The starting design is a nanobody against the bacterial CRISPR-associated endoribonuclease Cas2. Structures and binding changes alike are computed, and none is measured in the laboratory.

Target sequence: MKATHYLVSYDIADDKRLRKVARIMEDFGERVLYSVFECHLTPVQLEALRRSVEPILDPLEDSVRYYPICERCEKHIEHLGRDKKFLRRKEFEIL

Starting nanobody: QVQLQESGGGLVQAGGSLRLSCAASGNTDGIVVVGWYRQAPGKEREFVAAIFTVGLTEYADSVKGRFTISRDNAKNTVYLQMNSLKPEDTAVYYCASGNDRYWGQGTQVTVSS

Predicted starting complex, target first:
Amino acid sequence: MKATHYLVSYDIADDKRLRKVARIMEDFGERVLYSVFECHLTPVQLEALRRSVEPILDPLEDSVRYYPICERCEKHIEHLGRDKKFLRRKEFEIL
Amino acid sequence: QVQLQESGGGLVQAGGSLRLSCAASGNTDGIVVVGWYRQAPGKEREFVAAIFTVGLTEYADSVKGRFTISRDNAKNTVYLQMNSLKPEDTAVYYCASGNDRYWGQGTQVTVSS
């Protein structure tokens, strides 16, 4: 099954729920900002992520967004700033 | 933090079956996926199968229909049932968790013709 690049962004009001969601996200992708992960997910993996995260959320206070990134757009992603874990990712993502 | 231990490897004739086990210990809270990978001599490590805490599974095309991944939550153990084994299934099998952050030591599976 083909994987799609996703940007997953969340806003969680409670610290306990936030830590739980963040821990789950570590199993699916790489953190790029405090509450933003980049993931490469097959349809099965996306469904697993949704089923793992969504029951934790308080629908009145929390939100999560899944942004699929097309292959053309993926090549134009730019990175500025902290790069301790992202060795020359520009070469792989831009070219 | 998390230790993974594989077991169940060995020598088996083509067409036979083996069941691999991956026992997890330590701080397993928050781990939502366990997978099996394999590496044959001179080849790159390849994905075999994965199971998610929510019950979904994923298989490599080369093993689909022959291998079954399952989980015993009470024992913190993931199993890989390998049926209809072929010589090309010969490899060291590794279990991994946490987006490949934790790896076991590997268990050898050898399928003779």

Residues are numbered sequentially along each chain, not by an antibody scheme. The nanobody's CDR1 and CDR3 loops meet the target helix bearing Glu26, Asp27 and Phe28. Its CDR2 lies against a second helix, bearing Val44 through Arg51, and reaches the adjoining loop at Thr42. Each candidate is compared with the parent sequence, the best design up to that point.

## Candidate 1

The replacements are leucine 56 to valine in CDR2 and arginine 101 to threonine in CDR3. Leu56 rests against the target's Glu47, Ala48 and Arg51, while Arg101 forms a salt bridge with Asp27 and hydrogen-bonds to the Glu26 backbone. Predicted recognition is much poorer than in the parent sequence, and no reliable binding arrangement emerges. Lost reach or lost positive charge could be responsible.

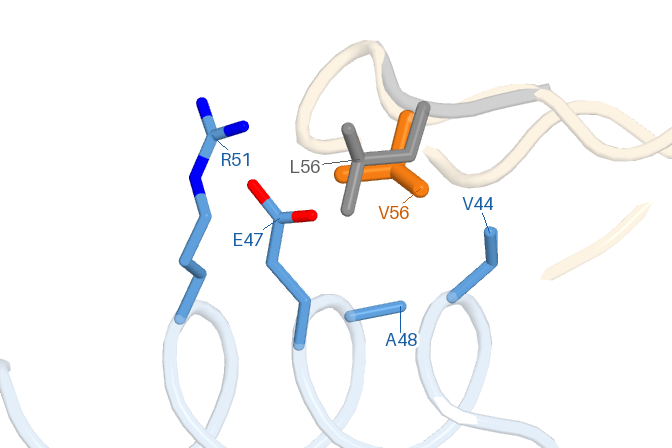
Leucine 56 to valine near target Glu47, Ala48 and Arg51, with the old side chain gray, the new one orange and target residues blue. These views use one predicted model apiece and draw its polar contacts as dashes; the description keeps to bonds found in a majority of the models.

## Candidate 2

Consider valine 54 to glutamine with threonine 57 to valine, both in CDR2. Val54 lies against target Ala48 and Arg51, and Thr57 grazes Val44. Predicted affinity is sharply lowered, and the binder's placement becomes uncertain. A long, polar glutamine may fit poorly against the small, nonpolar Ala48.

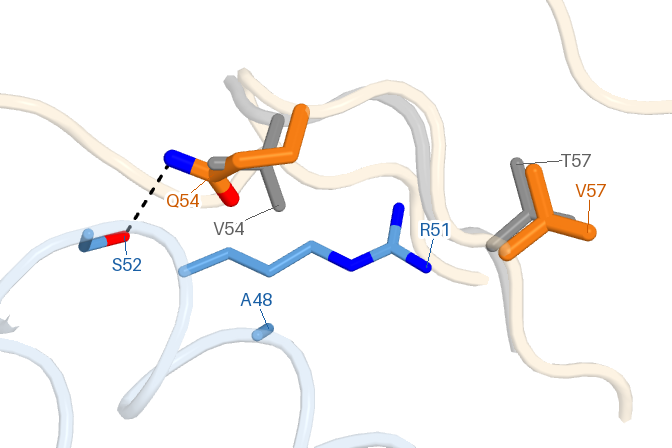
Valine 54 to glutamine and threonine 57 to valine, with target Ala48, Arg51 and Ser52.

## Candidate 3

This candidate combines valine 54 to threonine with glutamate 58 to asparagine. Val54 contacts target Ala48 and Arg51; Glu58, also in CDR2, hydrogen-bonds to Thr42 and Gln45 and leans on Val44. It is modelled as a much weaker binder, without a dependable position. Threonine keeps valine's shape but adds polarity, and asparagine may fall short of glutamate's partners.

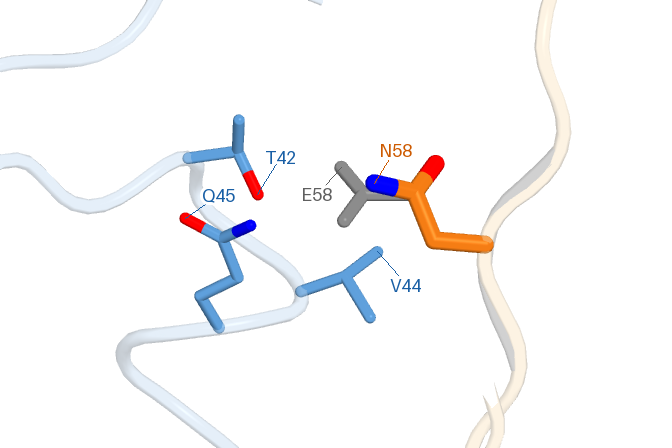
Glutamate 58 to asparagine, overlaid on the parent's pose, with target Thr42, Val44 and Gln45.

## Candidate 4

Glutamate 58 to serine alters the residue bonded to target Thr42 and Gln45, and tyrosine 102 to glutamate alters a CDR3 residue with no lasting contact. The resulting binder is expected to grip far less firmly, and its docking is unresolved. Serine is probably too short for those bonds, although the added CDR3 charge may also matter.

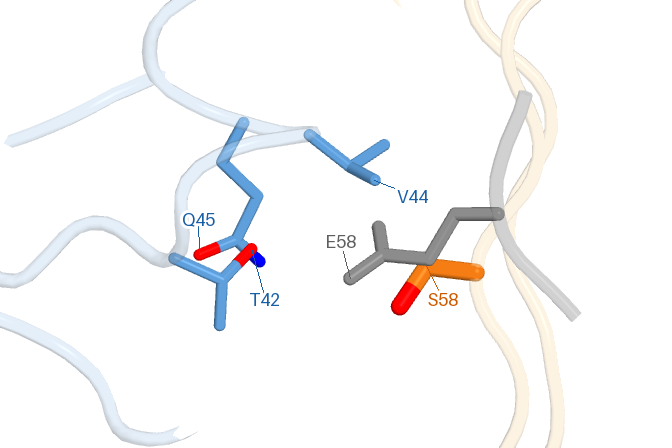
Glutamate 58 to serine, with target Thr42, Val44 and Gln45.

## Candidate 5

The replacements are valine 32 to alanine and valine 34 to methionine in CDR1, with threonine 53 to serine in CDR2. Only Val32 steadily contacts the target, lying against Asp27 and Phe28 with a backbone hydrogen bond to Asp27. Predicted recognition improves, and this becomes the parent sequence.

Ala32 keeps those contacts, Met34 makes none, and Ser53 brushes target Ser52, which Val54 now also meets. Arg101 trades its salt bridge with Asp27 for bridges with Glu26 and Glu30, and no longer sits near the like-charged target Arg23. This more favorable charge environment may explain the gain, but no single replacement can be credited.

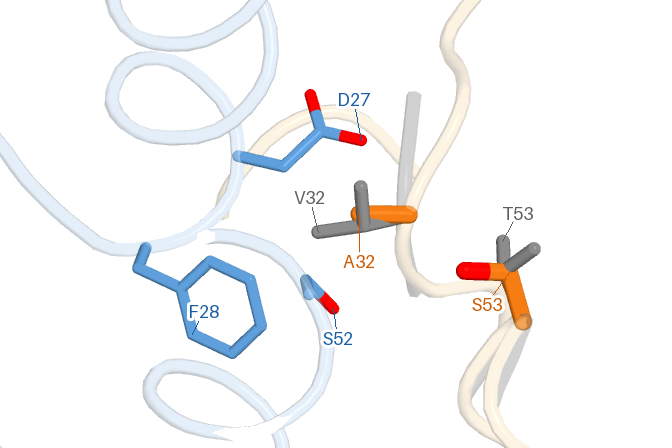
Valine 32 to alanine and threonine 53 to serine, with the old binder overlaid on the new pose beside target Asp27, Phe28 and Ser52.

## Candidate 6

Consider alanine 32 to valine with valine 33 to isoleucine. Both CDR1 residues contact target Asp27, and Ala32 also meets Phe28. Predicted affinity is lowered.

Val32 additionally reaches target Ile24, and Ile33 gains Phe28 and a backbone bond to Asp27. However, the binder shifts, and Arg101 leaves Glu26 and Glu30 for its former place by Asp27 and Arg23. Extra CDR1 bulk appears to cost the better charge pairing.

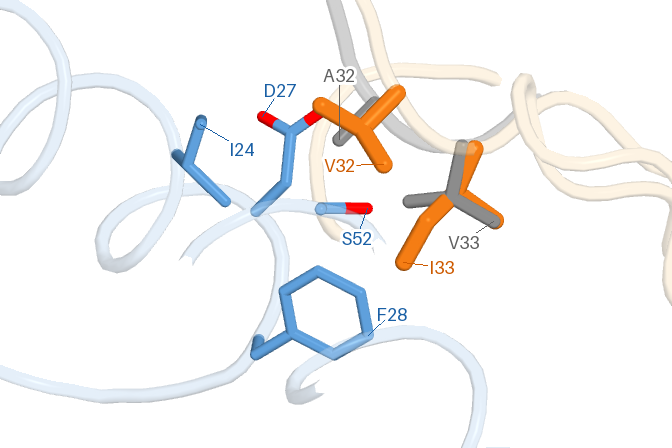
Alanine 32 to valine and valine 33 to isoleucine, with target Ile24, Asp27 and Phe28.

## Candidate 7

Isoleucine 31 to valine accompanies glycine 35 to aspartate in CDR1. Ile31 lightly touches target Arg23 and Asp27, while Gly35 has no persistent partner. The variant is a stronger binder by prediction and becomes the parent sequence. Val31 keeps the same light touch and Asp35 gains none, so the contacts do not explain the improvement.

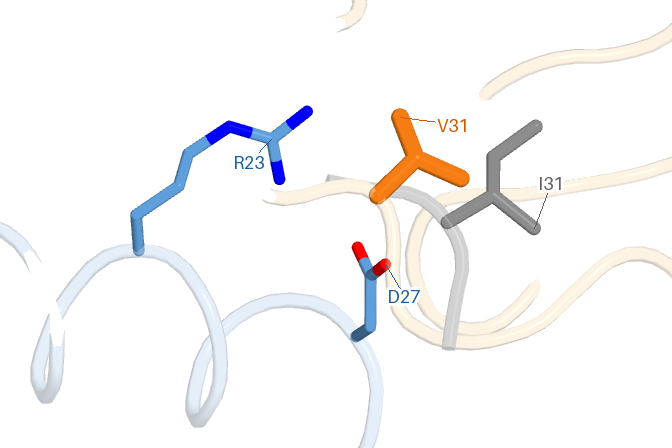
Isoleucine 31 to valine, with target Arg23 and Asp27.

## Candidate 8

Here phenylalanine 52 to methionine joins arginine 101 to valine. Phe52, in CDR2, sits against target Phe28, Gln45 and Ala48. Arg101 pairs with Glu26 and Glu30 and bonds to the Glu26 and Gly29 backbones. The computed grip is far less firm, with no trustworthy placement. Losing either the ring spanning both helices or the charge facing the acidic patch could account for this.

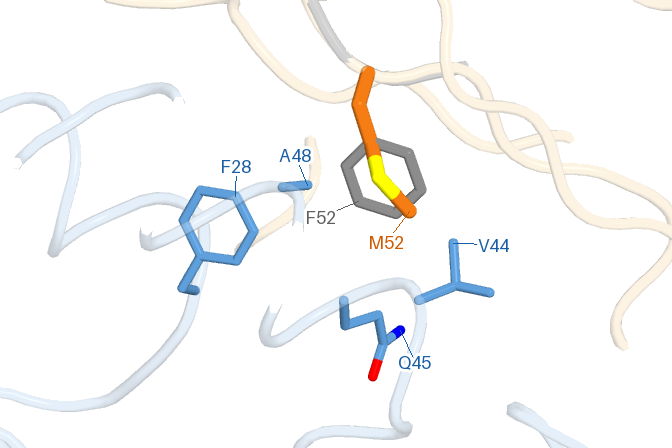
Phenylalanine 52 to methionine, overlaid on the parent's pose, with target Phe28, Gln45 and Ala48.

## Candidate 9

The CDR1 replacements are threonine 28 to aspartate and glycine 30 to valine. Thr28 has no steady contact, and Gly30 skims target Arg23, Ile24 and Asp27. Predicted recognition is much poorer.

Neither new residue engages the target. The binder's Asp29 exchanges its backbone hydrogen bond to Arg23 for a salt bridge, and Val33 gains Phe28. Glycine may permit a close approach that valine prevents.

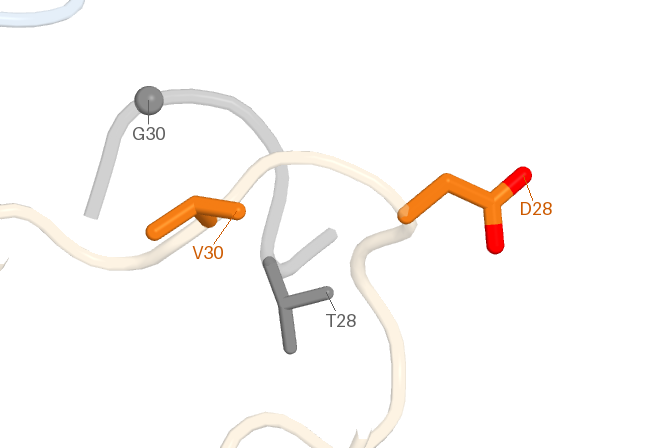
Glycine 30 to valine and threonine 28 to aspartate, with the old binder overlaid on the new pose and no target residue close enough to draw.

## Candidate 10

Consider valine 31 to tryptophan with glutamate 58 to arginine. Val31 grazes target Arg23 and Asp27; Glu58 now bonds to Thr42 and rests on Val44. Predicted affinity drops steeply, and no convincing complex forms. Tryptophan may crowd CDR1, while arginine cannot take over glutamate's role as a hydrogen-bond acceptor.

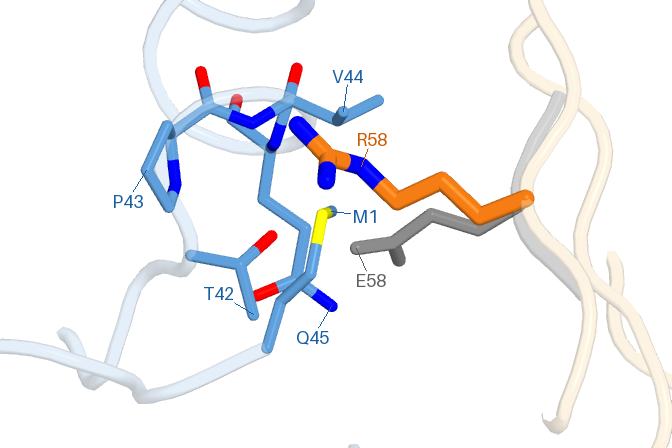
Glutamate 58 to arginine, overlaid on the parent's pose, with target Thr42, Val44 and Gln45.

## Candidate 11

Glycine 30 to tyrosine is paired with glutamate 58 to leucine. Gly30 lies near target Arg23, Ile24 and Asp27, and Glu58 contacts Thr42 and Val44. This is predicted to be a much weaker binder. Tyr30 meets target Lys20 instead, and Leu58 only brushes Gln45. The Thr42 bond is lost, and the new contacts seem a poor substitute.

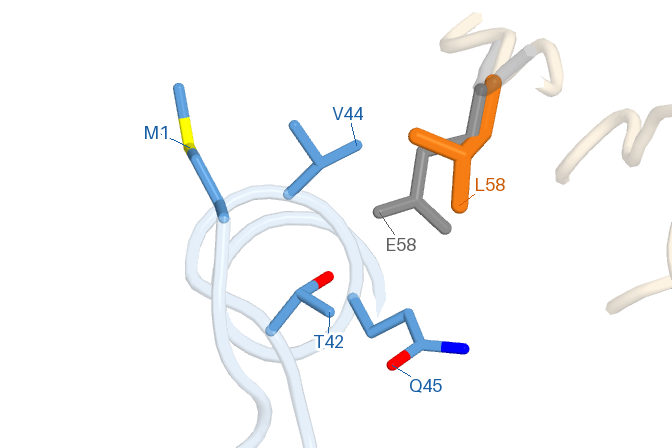
Glutamate 58 to leucine, with target Thr42, Val44 and Gln45.

## Candidate 12

Glycine 30 to glutamine adds a side chain near target Arg23, and leucine 56 to valine shortens one resting on Glu47 and Ala48. The modelled binder holds far less firmly and finds no well-defined position. Each position has already changed in a candidate that fared badly, so either may be responsible.

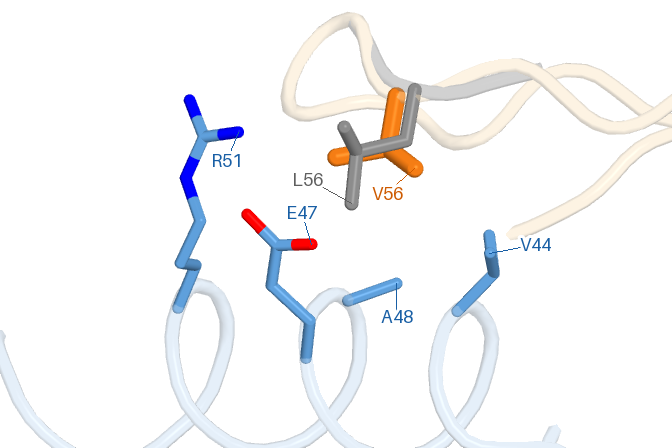
Leucine 56 to valine, with target Glu47, Ala48 and Arg51.

## Candidate 13

The replacements are aspartate 29 to tyrosine and phenylalanine 52 to leucine. Asp29 has a backbone hydrogen bond with target Arg23, and Phe52 contacts Phe28, Gln45 and Ala48. Predicted recognition is much poorer, and the pose is unreliable. Leucine may not cover the ring's footprint, and tyrosine removes a negative charge near Arg23.

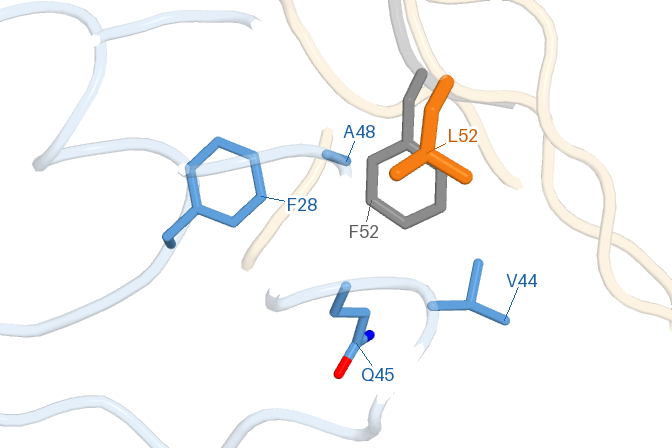
Phenylalanine 52 to leucine, with target Phe28, Gln45 and Ala48.

## Candidate 14

Consider phenylalanine 52 to tyrosine with aspartate 100 to asparagine. Phe52 meets target Phe28, Gln45 and Ala48, whereas Asp100 in CDR3 has no stable contact. Predicted affinity is essentially unchanged, and the parent sequence stays. Tyr52 keeps the same partners and Asn100 gains none, suggesting that the aromatic ring is what this site needs.

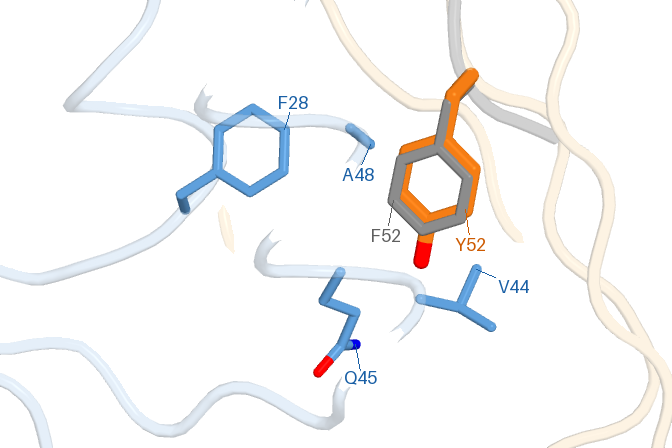
Phenylalanine 52 to tyrosine, with target Phe28, Gln45 and Ala48.

## Candidate 15

Phenylalanine 52 to tyrosine, at the ring beside target Phe28, now accompanies valine 54 to leucine. Val54 lies against target Ala48, Arg51 and Ser52, with a backbone bond to Arg51. The variant is computed to be a far weaker binder, with no credible docking. Since Tyr52 is tolerated in candidate 14, the larger Leu54 is the likelier cause.

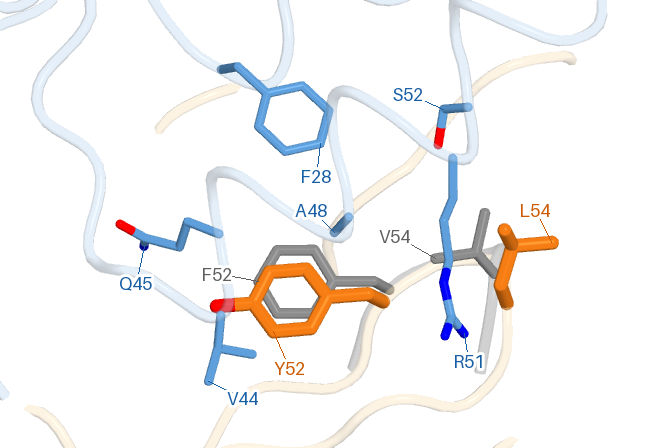
Phenylalanine 52 to tyrosine and valine 54 to leucine, with target Phe28, Ala48, Arg51 and Ser52.

## Candidate 16

Glycine 55 to aspartate in CDR2 and aspartate 100 to serine in CDR3 alter residues without steady target contacts. The binder is predicted to grip more firmly and becomes the parent sequence. Asp55 lightly touches target Arg51, Ser100 stays unengaged, and Val33 gains Phe28. Attraction between Asp55 and Arg51 may help, although no salt bridge appears and neither replacement is tested alone.

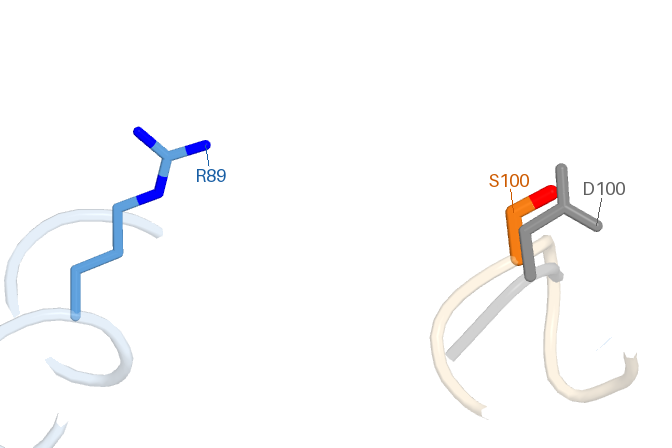
Aspartate 100 to serine, with target Arg89.

## Candidate 17

The replacements are serine 53 to threonine and glycine 98 to leucine. Ser53 brushes target Ser52, and Gly98 in CDR3 skims Glu26 and Asp27. Predicted recognition is much poorer than in the parent sequence.

Thr53 loses its contact, and Leu98 only grazes Arg23, Glu26 and Asp27. The binder's Val33 loses both Phe28 and its backbone bond to Asp27. Leucine's bulk may hold CDR1 away from the helix.

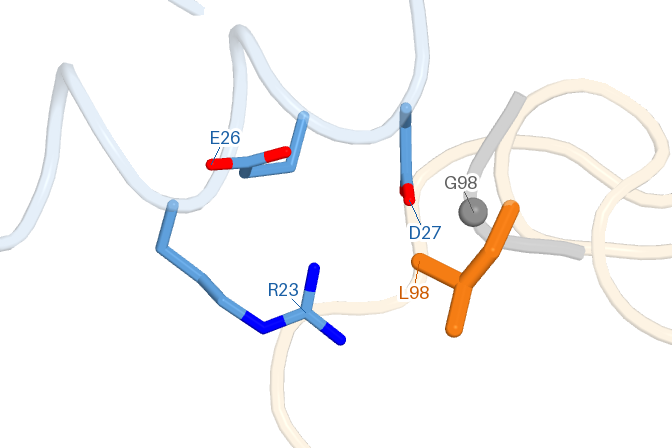
Glycine 98 to leucine, with target Arg23, Glu26 and Asp27.

## What the predictions favor

Candidate 16 is the best design overall, with a confidently modelled interface and far better predicted binding than the start. It carries Val31, Ala32, Met34, Asp35, Ser53, Asp55 and Ser100.

Final sequence: QVQLQESGGGLVQAGGSLRLSCAASGNTDGVAVMDWYRQAPGKEREFVAAIFSVDLTEYADSVKGRFTISRDNAKNTVYLQMNSLKPEDTAVYYCASGNSRYWGQGTQVTVSS

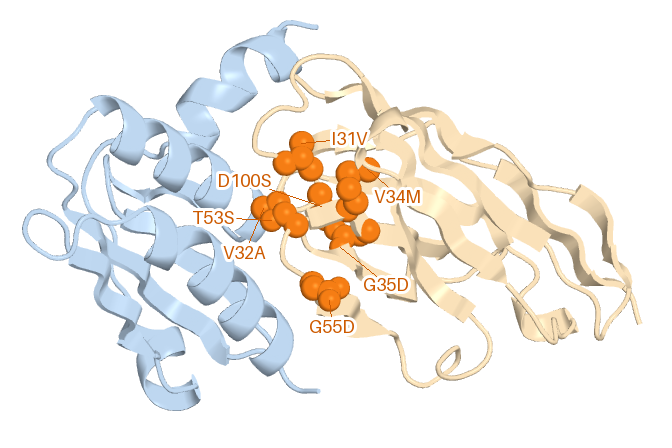
The final complex, with the target pale blue, the binder pale orange and side chains that differ from the start as orange spheres.

Because replacements are always combined, preferences at single positions remain inferences. In CDR1, the predictions favor compact side chains, with Ala32 and Val33 bonding through the backbone to target Asp27, and Asp29 holding Arg23. In CDR2, they favor an aromatic ring at 52 against target Phe28, Gln45 and Ala48, a small nonpolar valine at 54, leucine's reach at 56, and glutamate at 58 bonding to Thr42. In CDR3, they favor Arg101 paired with target Glu26 and Glu30, alongside Asn99 bonding to Gly29 and Glu30.

The changes to avoid are side chains in place of the binder's Gly30 or Gly98, added bulk at 31 to 33, a larger or more polar residue at 54, a shorter one at 56, and loss of the ring at 52, the glutamate at 58 or the arginine at 101. The predicted gains come with changes around these anchors that leave them in place.